The target is the type II toxin-antitoxin system MqsA family antitoxin.

Target sequence: MFKCEVCGGTEVRDEVVDEVFHVDGRYVLVEHIPATVCAQCGEMTFTRDAVEAVRQRVHGAAATRSVQLEVFAY

Starting minibinder sequence: NIEDIYRFFFFLLLKLAQFSKKYPKAKELIKKLKRLIKKVEKLYQLAKKFPGEYEEEYERMLEELEEEYEEIDEEMRKYKRANQ

Folding the sequences together gives this model.
């Protein structure tokens, strides 16, 4: 039974997020990371399995494609 | 084990990303979380450099960092409740 640690709400929705990680001197985008979101307050959580899948992709998987990153100096 | 360390590292990176996007004004908490992430990254690099050595020591260090996270997480929850 889900209970939000922030607001006490008991209902969730499923969402996905894209996130960029800066690790080992490189930037890596991981798309469609599953997240559980409290329907009452919007608090987002990730399961252990989702975190492990992100780690494995960053450490071991070949990228599916590349994108260009614009760099601006201050 | 080394996989547990790195999994914690990615967990923290996800927490930082979501917290900083939703609560960008919580500068002190964001800094605390970033500092913890750097400690975990350093632990991972040590464990990777000396594989099979000091495993019990690395596990104890990870447990201490996990405890530090629990303290930061409690502070983040209080901030979230106050700023909803």
């Amino acid at each position: 039974m889900f209970k939000c640690e922030v607001c006490g709400g008991t209902e969730v929705r499923d969402e996905v997020v894209d996130e960029v990680f800066h690790v080992d001197g490189r930037y890596v985008l991981v798309e469609h990371i599953p997240a559980t979101v409290c329907a009452q307050c919007g608090e987002m959580t990730f399961t252990r399995d989702a975190v492990e899948a992100v780690r494995q992709r960053v450490h071991g998987a070949a990228a599916t494609r590349s994108v260009q990153l614009e760099v601006f100096a201050y | 084990n080394i996989e547990d360390i790195y999994r914690f590292f990615f967990f923290l990176l996800l927490k930082l990303a979501q917290f900083s996007k939703k609560y960008p004004k919580a500068k002190e908490l964001i800094k605390k979380l970033k500092r913890l992430i750097k400690k975990v990254e350093k632990l991972y690099q040590l464990a990777k450099k000396f594989p099979g050595e000091y495993e019990e020591e690395y596990e104890r260090m990870l447990e201490e960092l996990e405890e530090e996270y629990e303290e930061i997480d409690e502070e983040m929850r209080k901030y979230k409740r106050a700023n909803q």

All structures and mutation effects here are computed predictions, not measurements.

## Variant 1

Q: Does Gln18 to Ser, in the binder's first helix, leave predicted affinity intact?

A: Yes, it is intact. Gln18 rests against target Met44 and Phe46, which the shorter serine hardly reaches, so this packing seems to add little. The starting design remains the reference, meaning the best design so far, on which each new variant is built.

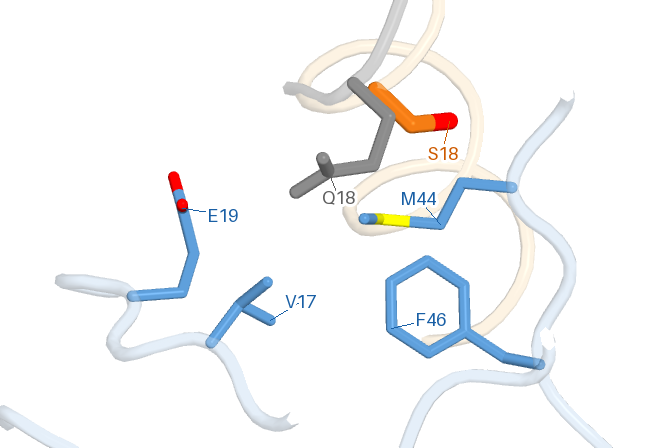
Gln18 to Ser, with the old side chain gray, the new one orange and target residues, including Met44 and Phe46, blue. Each close-up shows one of several predicted models, with close polar atoms joined by dashes; the discussion ignores those that don't recur across predictions.

## Variant 2

Q: Would Phe11 to Tyr, in the first helix, be considered an affinity-maturing mutation?

A: No, predicted affinity stays flat. Both rings lie against target Val51, and the added hydroxyl appears to make little difference. Phe11 stays.

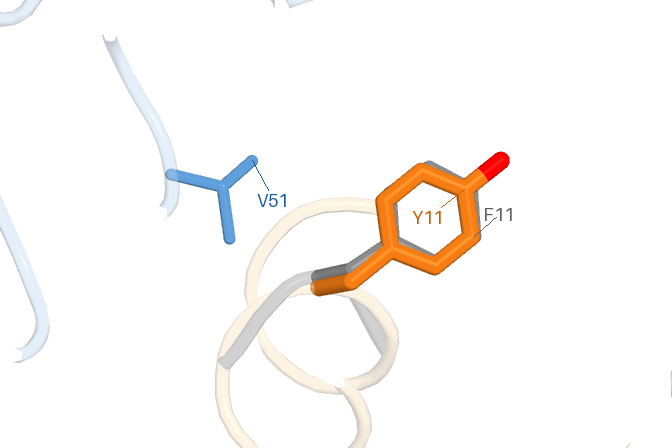
Phe11 to Tyr beside target Val51.

## Variant 3

Q: In terms of binding, is Leu14 to Glu an improvement or a regression over the reference?

A: A large predicted regression. Leu14, in the first helix, contacts target Glu19, Phe21 and Phe46, whereas the variant cannot be placed reliably on the target. Losing a well-fitted hydrophobic side chain is the likely cost, perhaps compounded by negative charge near target Glu19.

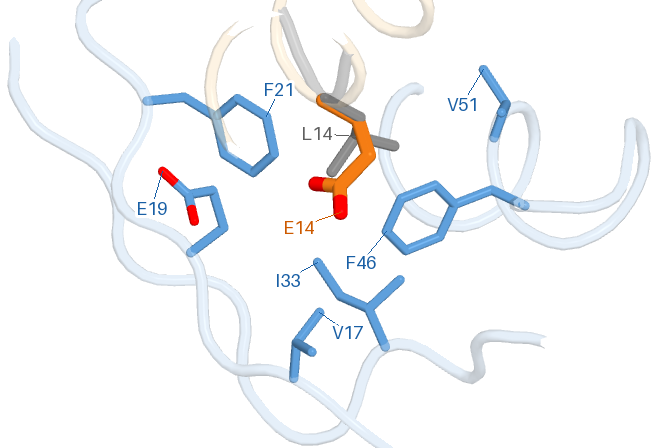
Leu14 to Glu, laid onto the reference pose, near target Glu19, Phe21 and Phe46.

## Variant 4

Q: Is Gln45 to His, in the second helix, tolerated without loss of affinity?

A: Yes, modelled affinity is about unchanged. Glutamine hydrogen-bonds to target Asp24 while histidine only grazes it, suggesting that this bond is dispensable. Gln45 stays.

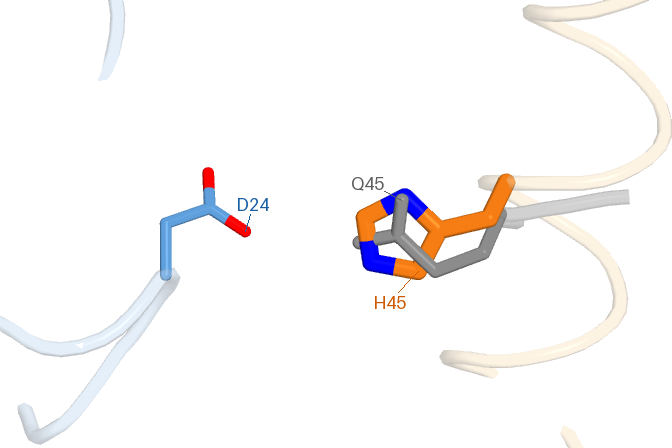
Gln45 to His beside target Asp24.

## Variant 5

Q: Does Arg81 to Gln, in the third helix, leave affinity intact?

A: Yes, predicted affinity holds. Arginine hydrogen-bonds to the backbone of target loop residues Glu5 and Val6. Glutamine loses the bond to Val6 but keeps the other and still leans on Val6, so the charge seems unnecessary. The reference is unchanged.

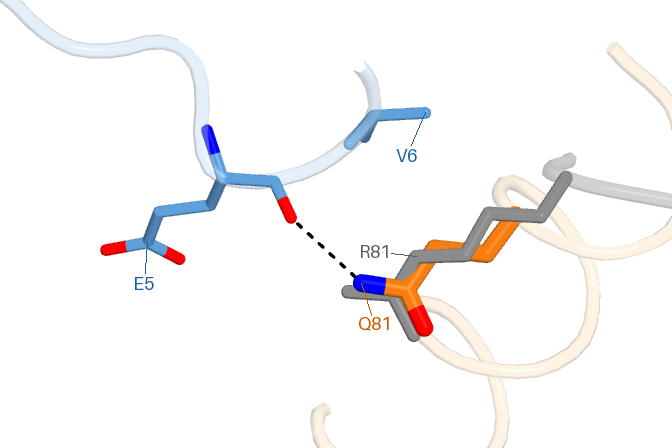
Arg81 to Gln beside target Glu5 and Val6.

## Variant 6

Q: Would Leu14 to Tyr count as an affinity-maturing mutation?

A: No, it sharply erodes predicted affinity. Leucine's packing against target Glu19, Phe21 and Phe46 gives way to an uncertain binding arrangement. A rigid ring with a polar tip probably fits poorly in the space leucine fills.

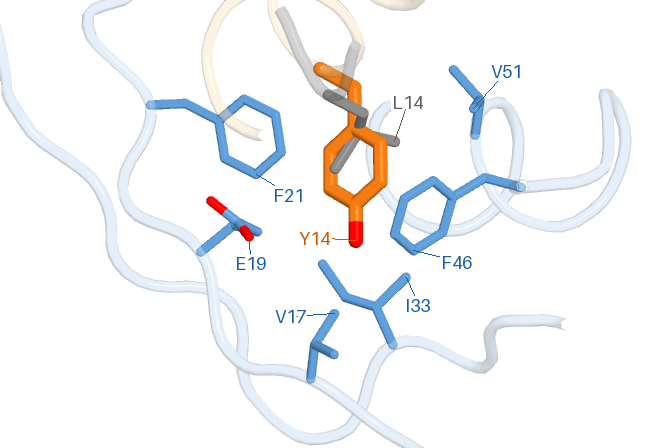
Leu14 to Tyr near target Glu19, Phe21, Ile33 and Phe46.

## Variant 7

Q: For binding, is Leu14 to Trp an improvement or a regression?

A: A predicted regression. The variant has no dependable placement, so its contacts cannot be read. Tryptophan is hydrophobic but much bulkier than leucine, which suggests that the site by target Phe21 and Phe46 selects for size too.

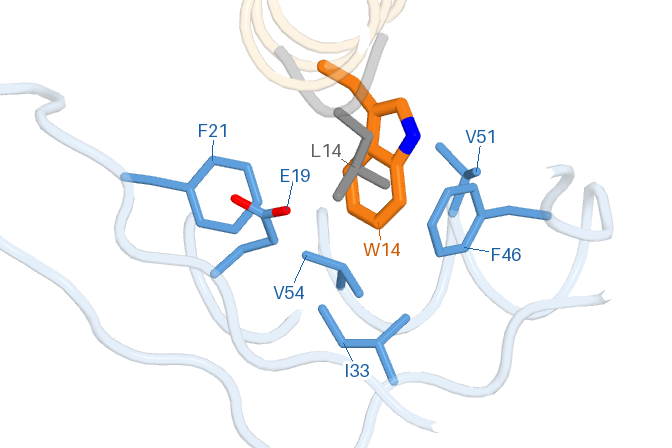
Leu14 to Trp near target Phe21, Ile33 and Phe46.

## Variant 8

Q: Is Phe10 to Leu, in the first helix, tolerated without loss of affinity?

A: Yes, and predicted affinity even improves greatly. Phenylalanine lies between target strand residues Phe21 and Val23 and target helix residues Val54, Arg55 and Val58. Leucine keeps Phe21, Val54 and Arg55, while binder Tyr6 gains contact with target Val58. The smaller hydrophobic side chain may let the binder's helix settle better into this groove. This variant becomes the reference.

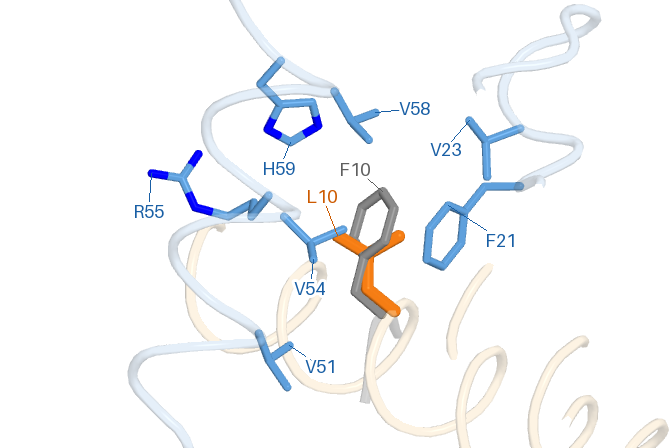
Phe10 to Leu among target Phe21, Val23, Val54, Arg55 and Val58.

## Variant 9

Q: Does Leu14 to Ile leave the binder's affinity intact?

A: No, predicted affinity drops steeply. Where leucine nestles against target Glu19, Phe21 and Phe46, isoleucine yields no trustworthy complex. The two match in size, but isoleucine branches nearer the backbone, so shape appears to matter here. Leu14 stays.

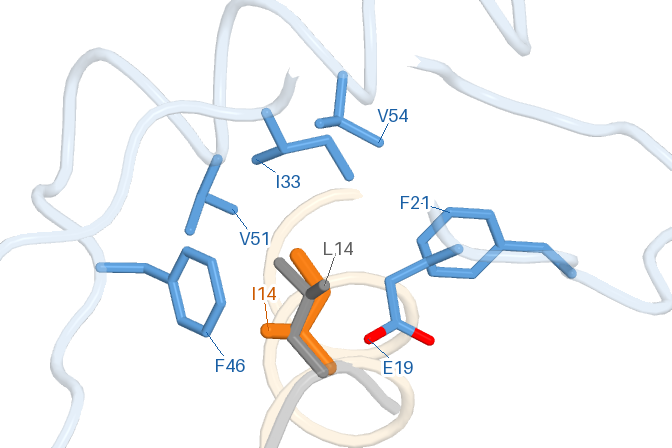
Leu14 to Ile near target Glu19, Phe21 and Phe46.

## Variant 10

Q: Would Phe11 to Val be considered affinity-maturing?

A: No, it severely erodes computed affinity. Valine still touches target Val51, but binder Glu3 and Arg7 lose their packing against target Arg55 and Arg48, respectively. A new hydrogen bond from binder Tyr44 to target His59 does not compensate. Since tyrosine is tolerated at position 11, a large ring may help seat the helix.

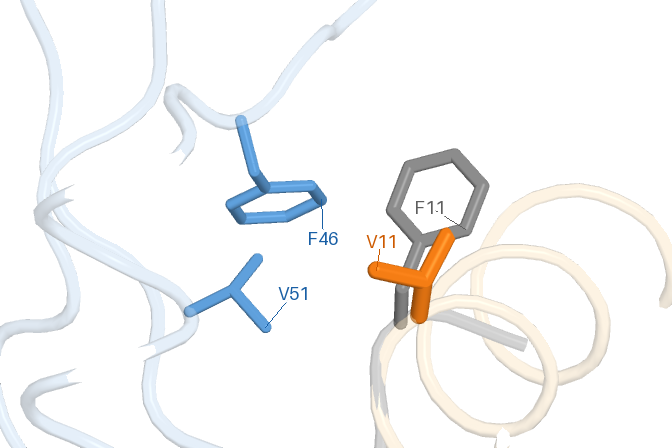
Phe11 to Val near target Phe46 and Val51.

## Variant 11

Q: In terms of binding, is Leu13 to Gln, in the first helix, an improvement or a regression?

A: A predicted improvement. Glutamine keeps leucine's contact with target Phe21 and adds a hydrogen bond to the backbone of target His22. Pairing an amide with this strand plausibly explains the gain. Binder Lys48 also forms a salt bridge with target Asp24, and binder Tyr6 trades target Val58 for Val23. Gln13 joins Leu10 in the reference.

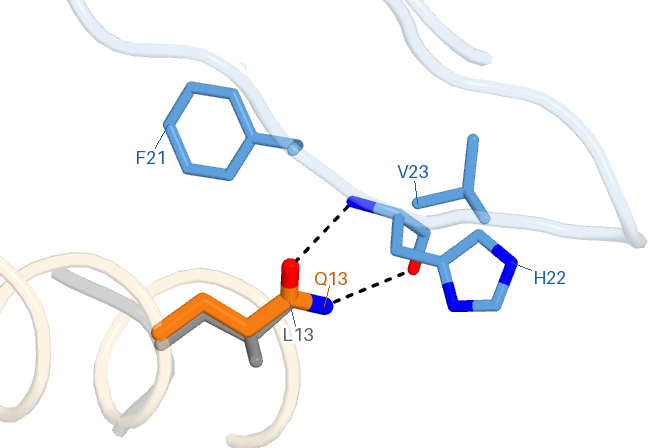
Leu13 to Gln beside target Phe21, His22 and Val23.

## Variant 12

Q: Is Tyr6 to Gln, early in the first helix, tolerated without loss of affinity?

A: Yes, and modelled affinity even rises. In the reference, tyrosine rests on target Val23 and Arg55. Glutamine instead lies against target Arg55 and His59 and hydrogen-bonds to both, so a flexible amide seems to suit these polar helix residues. Binder Leu10 also reaches target Val58, and binder Tyr44 hydrogen-bonds to target Asp24. Gln6 is carried forward.

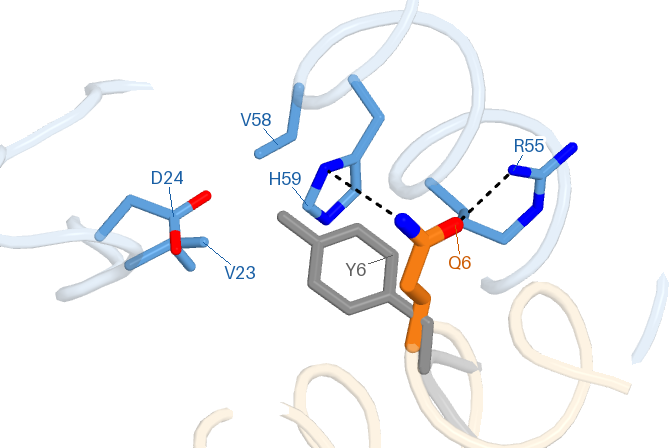
Tyr6 to Gln near target Val23, Arg55 and His59.

## Variant 13

Q: Does Glu3 to Val, near the binder's N-terminus, leave affinity intact?

A: Yes, predicted affinity is intact. Either side chain leans on target Arg55, so the negative charge apparently contributes little. Glu3 stays.

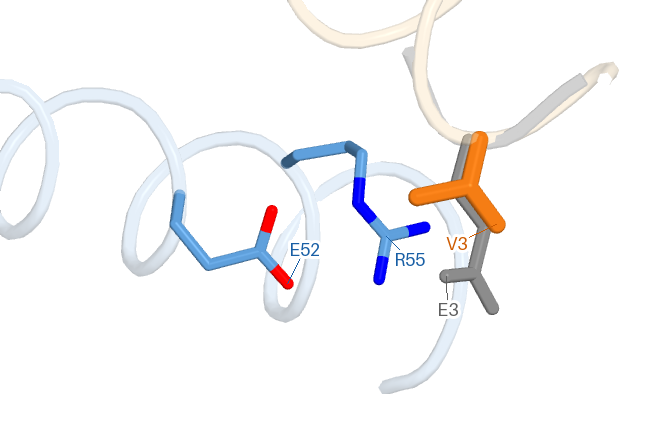
Glu3 to Val near target Glu52 and Arg55.

## Variant 14

Q: Would Lys21 to Ile, in the first helix, count as affinity-maturing?

A: No, expected affinity stays flat. Lysine forms a salt bridge with target Glu19, while isoleucine makes no consistent contact. Water competes for charged groups, which may explain why the bridge is worth so little. Lys21 stays.

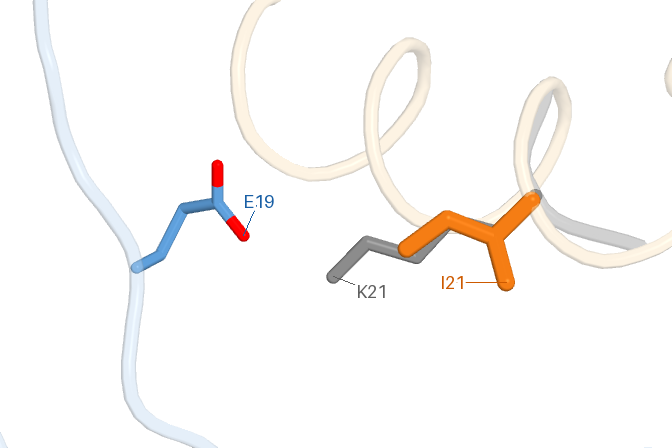
Lys21 to Ile beside target Glu19.

## Variant 15

Q: For binding, is Arg7 to Thr, in the first helix, an improvement or a regression?

A: Neither; it is predicted to perform on par. Arginine forms a salt bridge with target Glu52 but sits near the like charges of target Arg48 and Arg55. Threonine hydrogen-bonds to Glu52 and keeps the contact with target Val51. Lost attraction and relieved repulsion may roughly cancel. Arg7 stays.

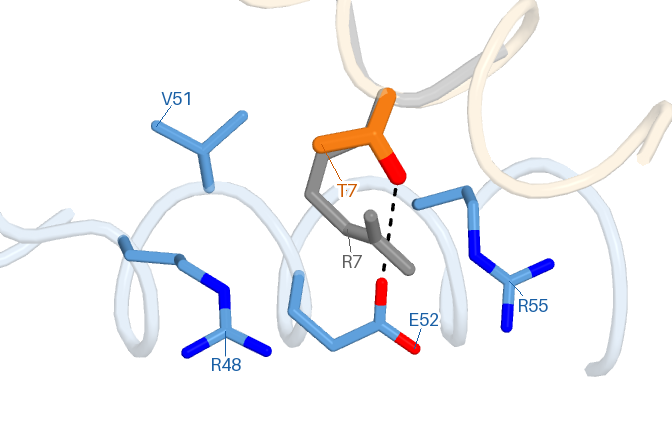
Arg7 to Thr among target Arg48, Val51, Glu52 and Arg55.

## Variant 16

Q: Is Gln13 to Phe tolerated without loss of affinity?

A: No, predicted affinity falls. The ring spreads over target Glu19, Val20 and Phe21 but cannot hydrogen-bond to the backbone of target His22, and binder Ala17 loses contact with target Glu19. As in the comparison with leucine, the backbone bond seems worth more than hydrophobic packing alone. Gln13 stays.

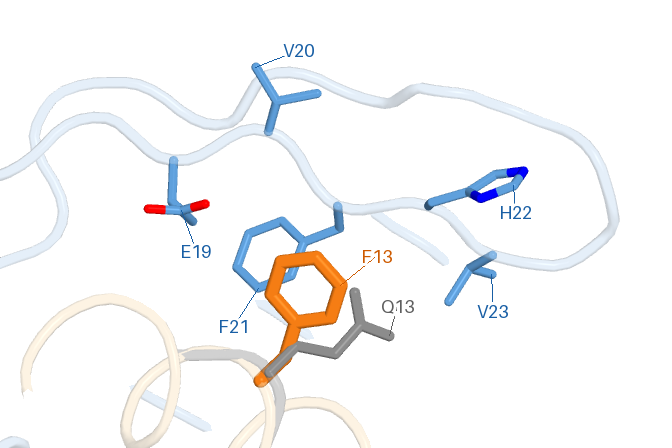
Gln13 to Phe along target Glu19, Val20, Phe21 and His22.

## Variant 17

Q: Does Lys15 to Tyr, in the first helix, leave affinity intact?

A: Yes, computed affinity holds. Lysine only brushes target Glu43 and Met44, and tyrosine finds no lasting partner, so the position appears peripheral. The reference is unchanged.

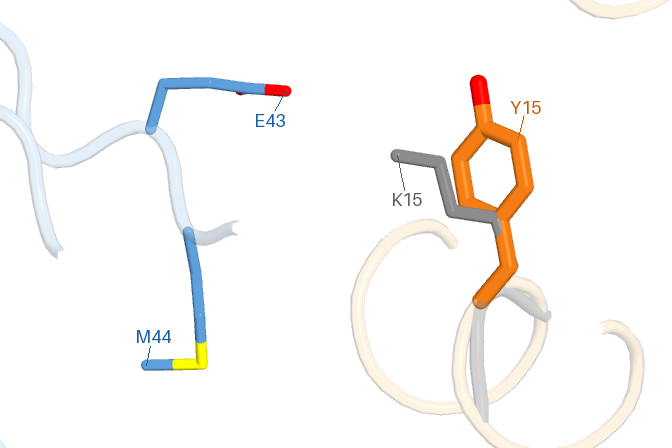
Lys15 to Tyr near target Glu43 and Met44.

## Variant 18

Q: Would Leu10 to Ala be considered affinity-maturing?

A: No, it erodes predicted affinity. Leucine fits against target Phe21, Val54, Arg55 and Val58, whereas alanine scarcely reaches the groove. Binder Arg7 also loses its packing against target Arg48 and Val51. Alanine probably underfills a space that phenylalanine crowds, and Leu10 stays.

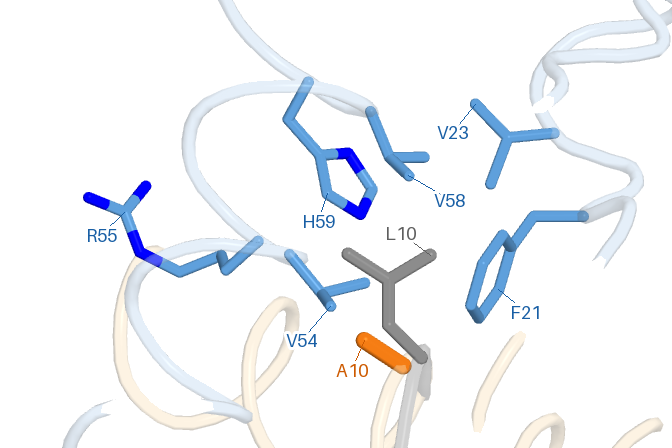
Leu10 to Ala among target Phe21, Val54, Arg55 and Val58.

## Variant 19

Q: In terms of binding, is Arg77 to Lys, in the third helix, an improvement or a regression?

A: Neither; predicted binding is on par. Both residues lie against target Glu5 and form a salt bridge with it, so either positive side chain seems to serve. Arg77 stays.

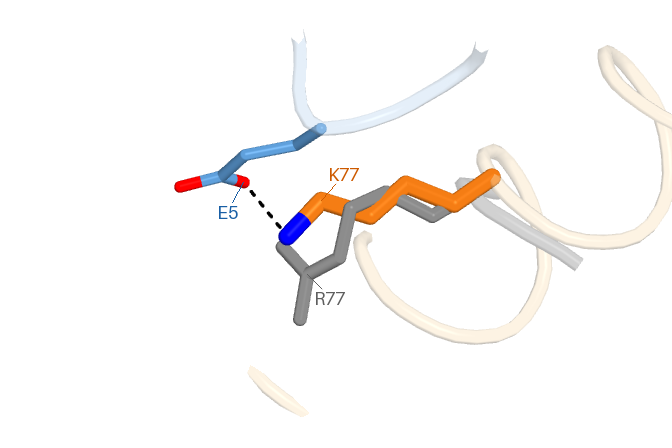
Arg77 to Lys beside target Glu5.

## What the predictions favor

The best design combines Phe10 to Leu, Leu13 to Gln and Tyr6 to Gln. It has a confidently modelled interface and ranks far above the starting design in predicted binding.

Final sequence: NIEDIQRFFLFLQLKLAQFSKKYPKAKELIKKLKRLIKKVEKLYQLAKKFPGEYEEEYERMLEELEEEYEEIDEEMRKYKRANQ

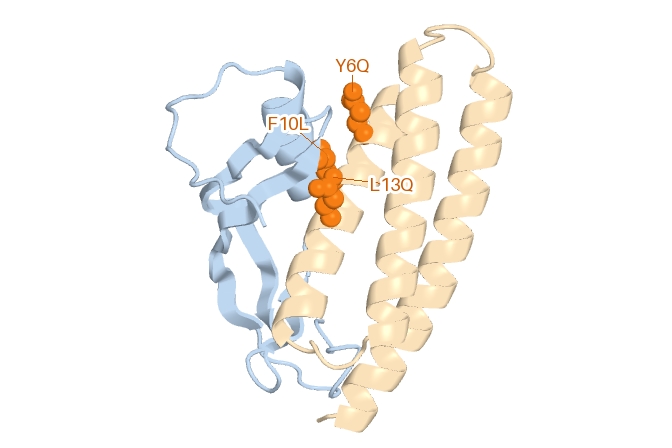
The final complex, with the target pale blue, the binder pale orange and the side chains that differ from the start as orange spheres.

The predictions favor a first helix whose hydrophobic side chains closely fit the target surface around Phe21, Phe46, Val51 and Val54. Binder position 14 is the strictest: leucine beats the charged, aromatic and beta-branched replacements tried. Position 10 also prefers leucine, with phenylalanine apparently too large and alanine too small. Position 11 favors an aromatic ring, accepting phenylalanine or tyrosine but not valine.

Beside this core, the predictions favor hydrogen-bonding amides. Binder Gln13 reaches the backbone of target His22, and binder Gln6 engages target Arg55 and His59. Leucine or phenylalanine at position 13 and tyrosine at position 6 do less well.

Binder positions 3, 7, 15, 18, 21, 45, 77 and 81 each tolerate the one substitution tried, sometimes despite losing a salt bridge or hydrogen bond. The changes to avoid, by these predictions, are those that alter the size or shape of the two core leucines, remove the ring at position 11, or trade the neighboring amides for hydrophobic bulk.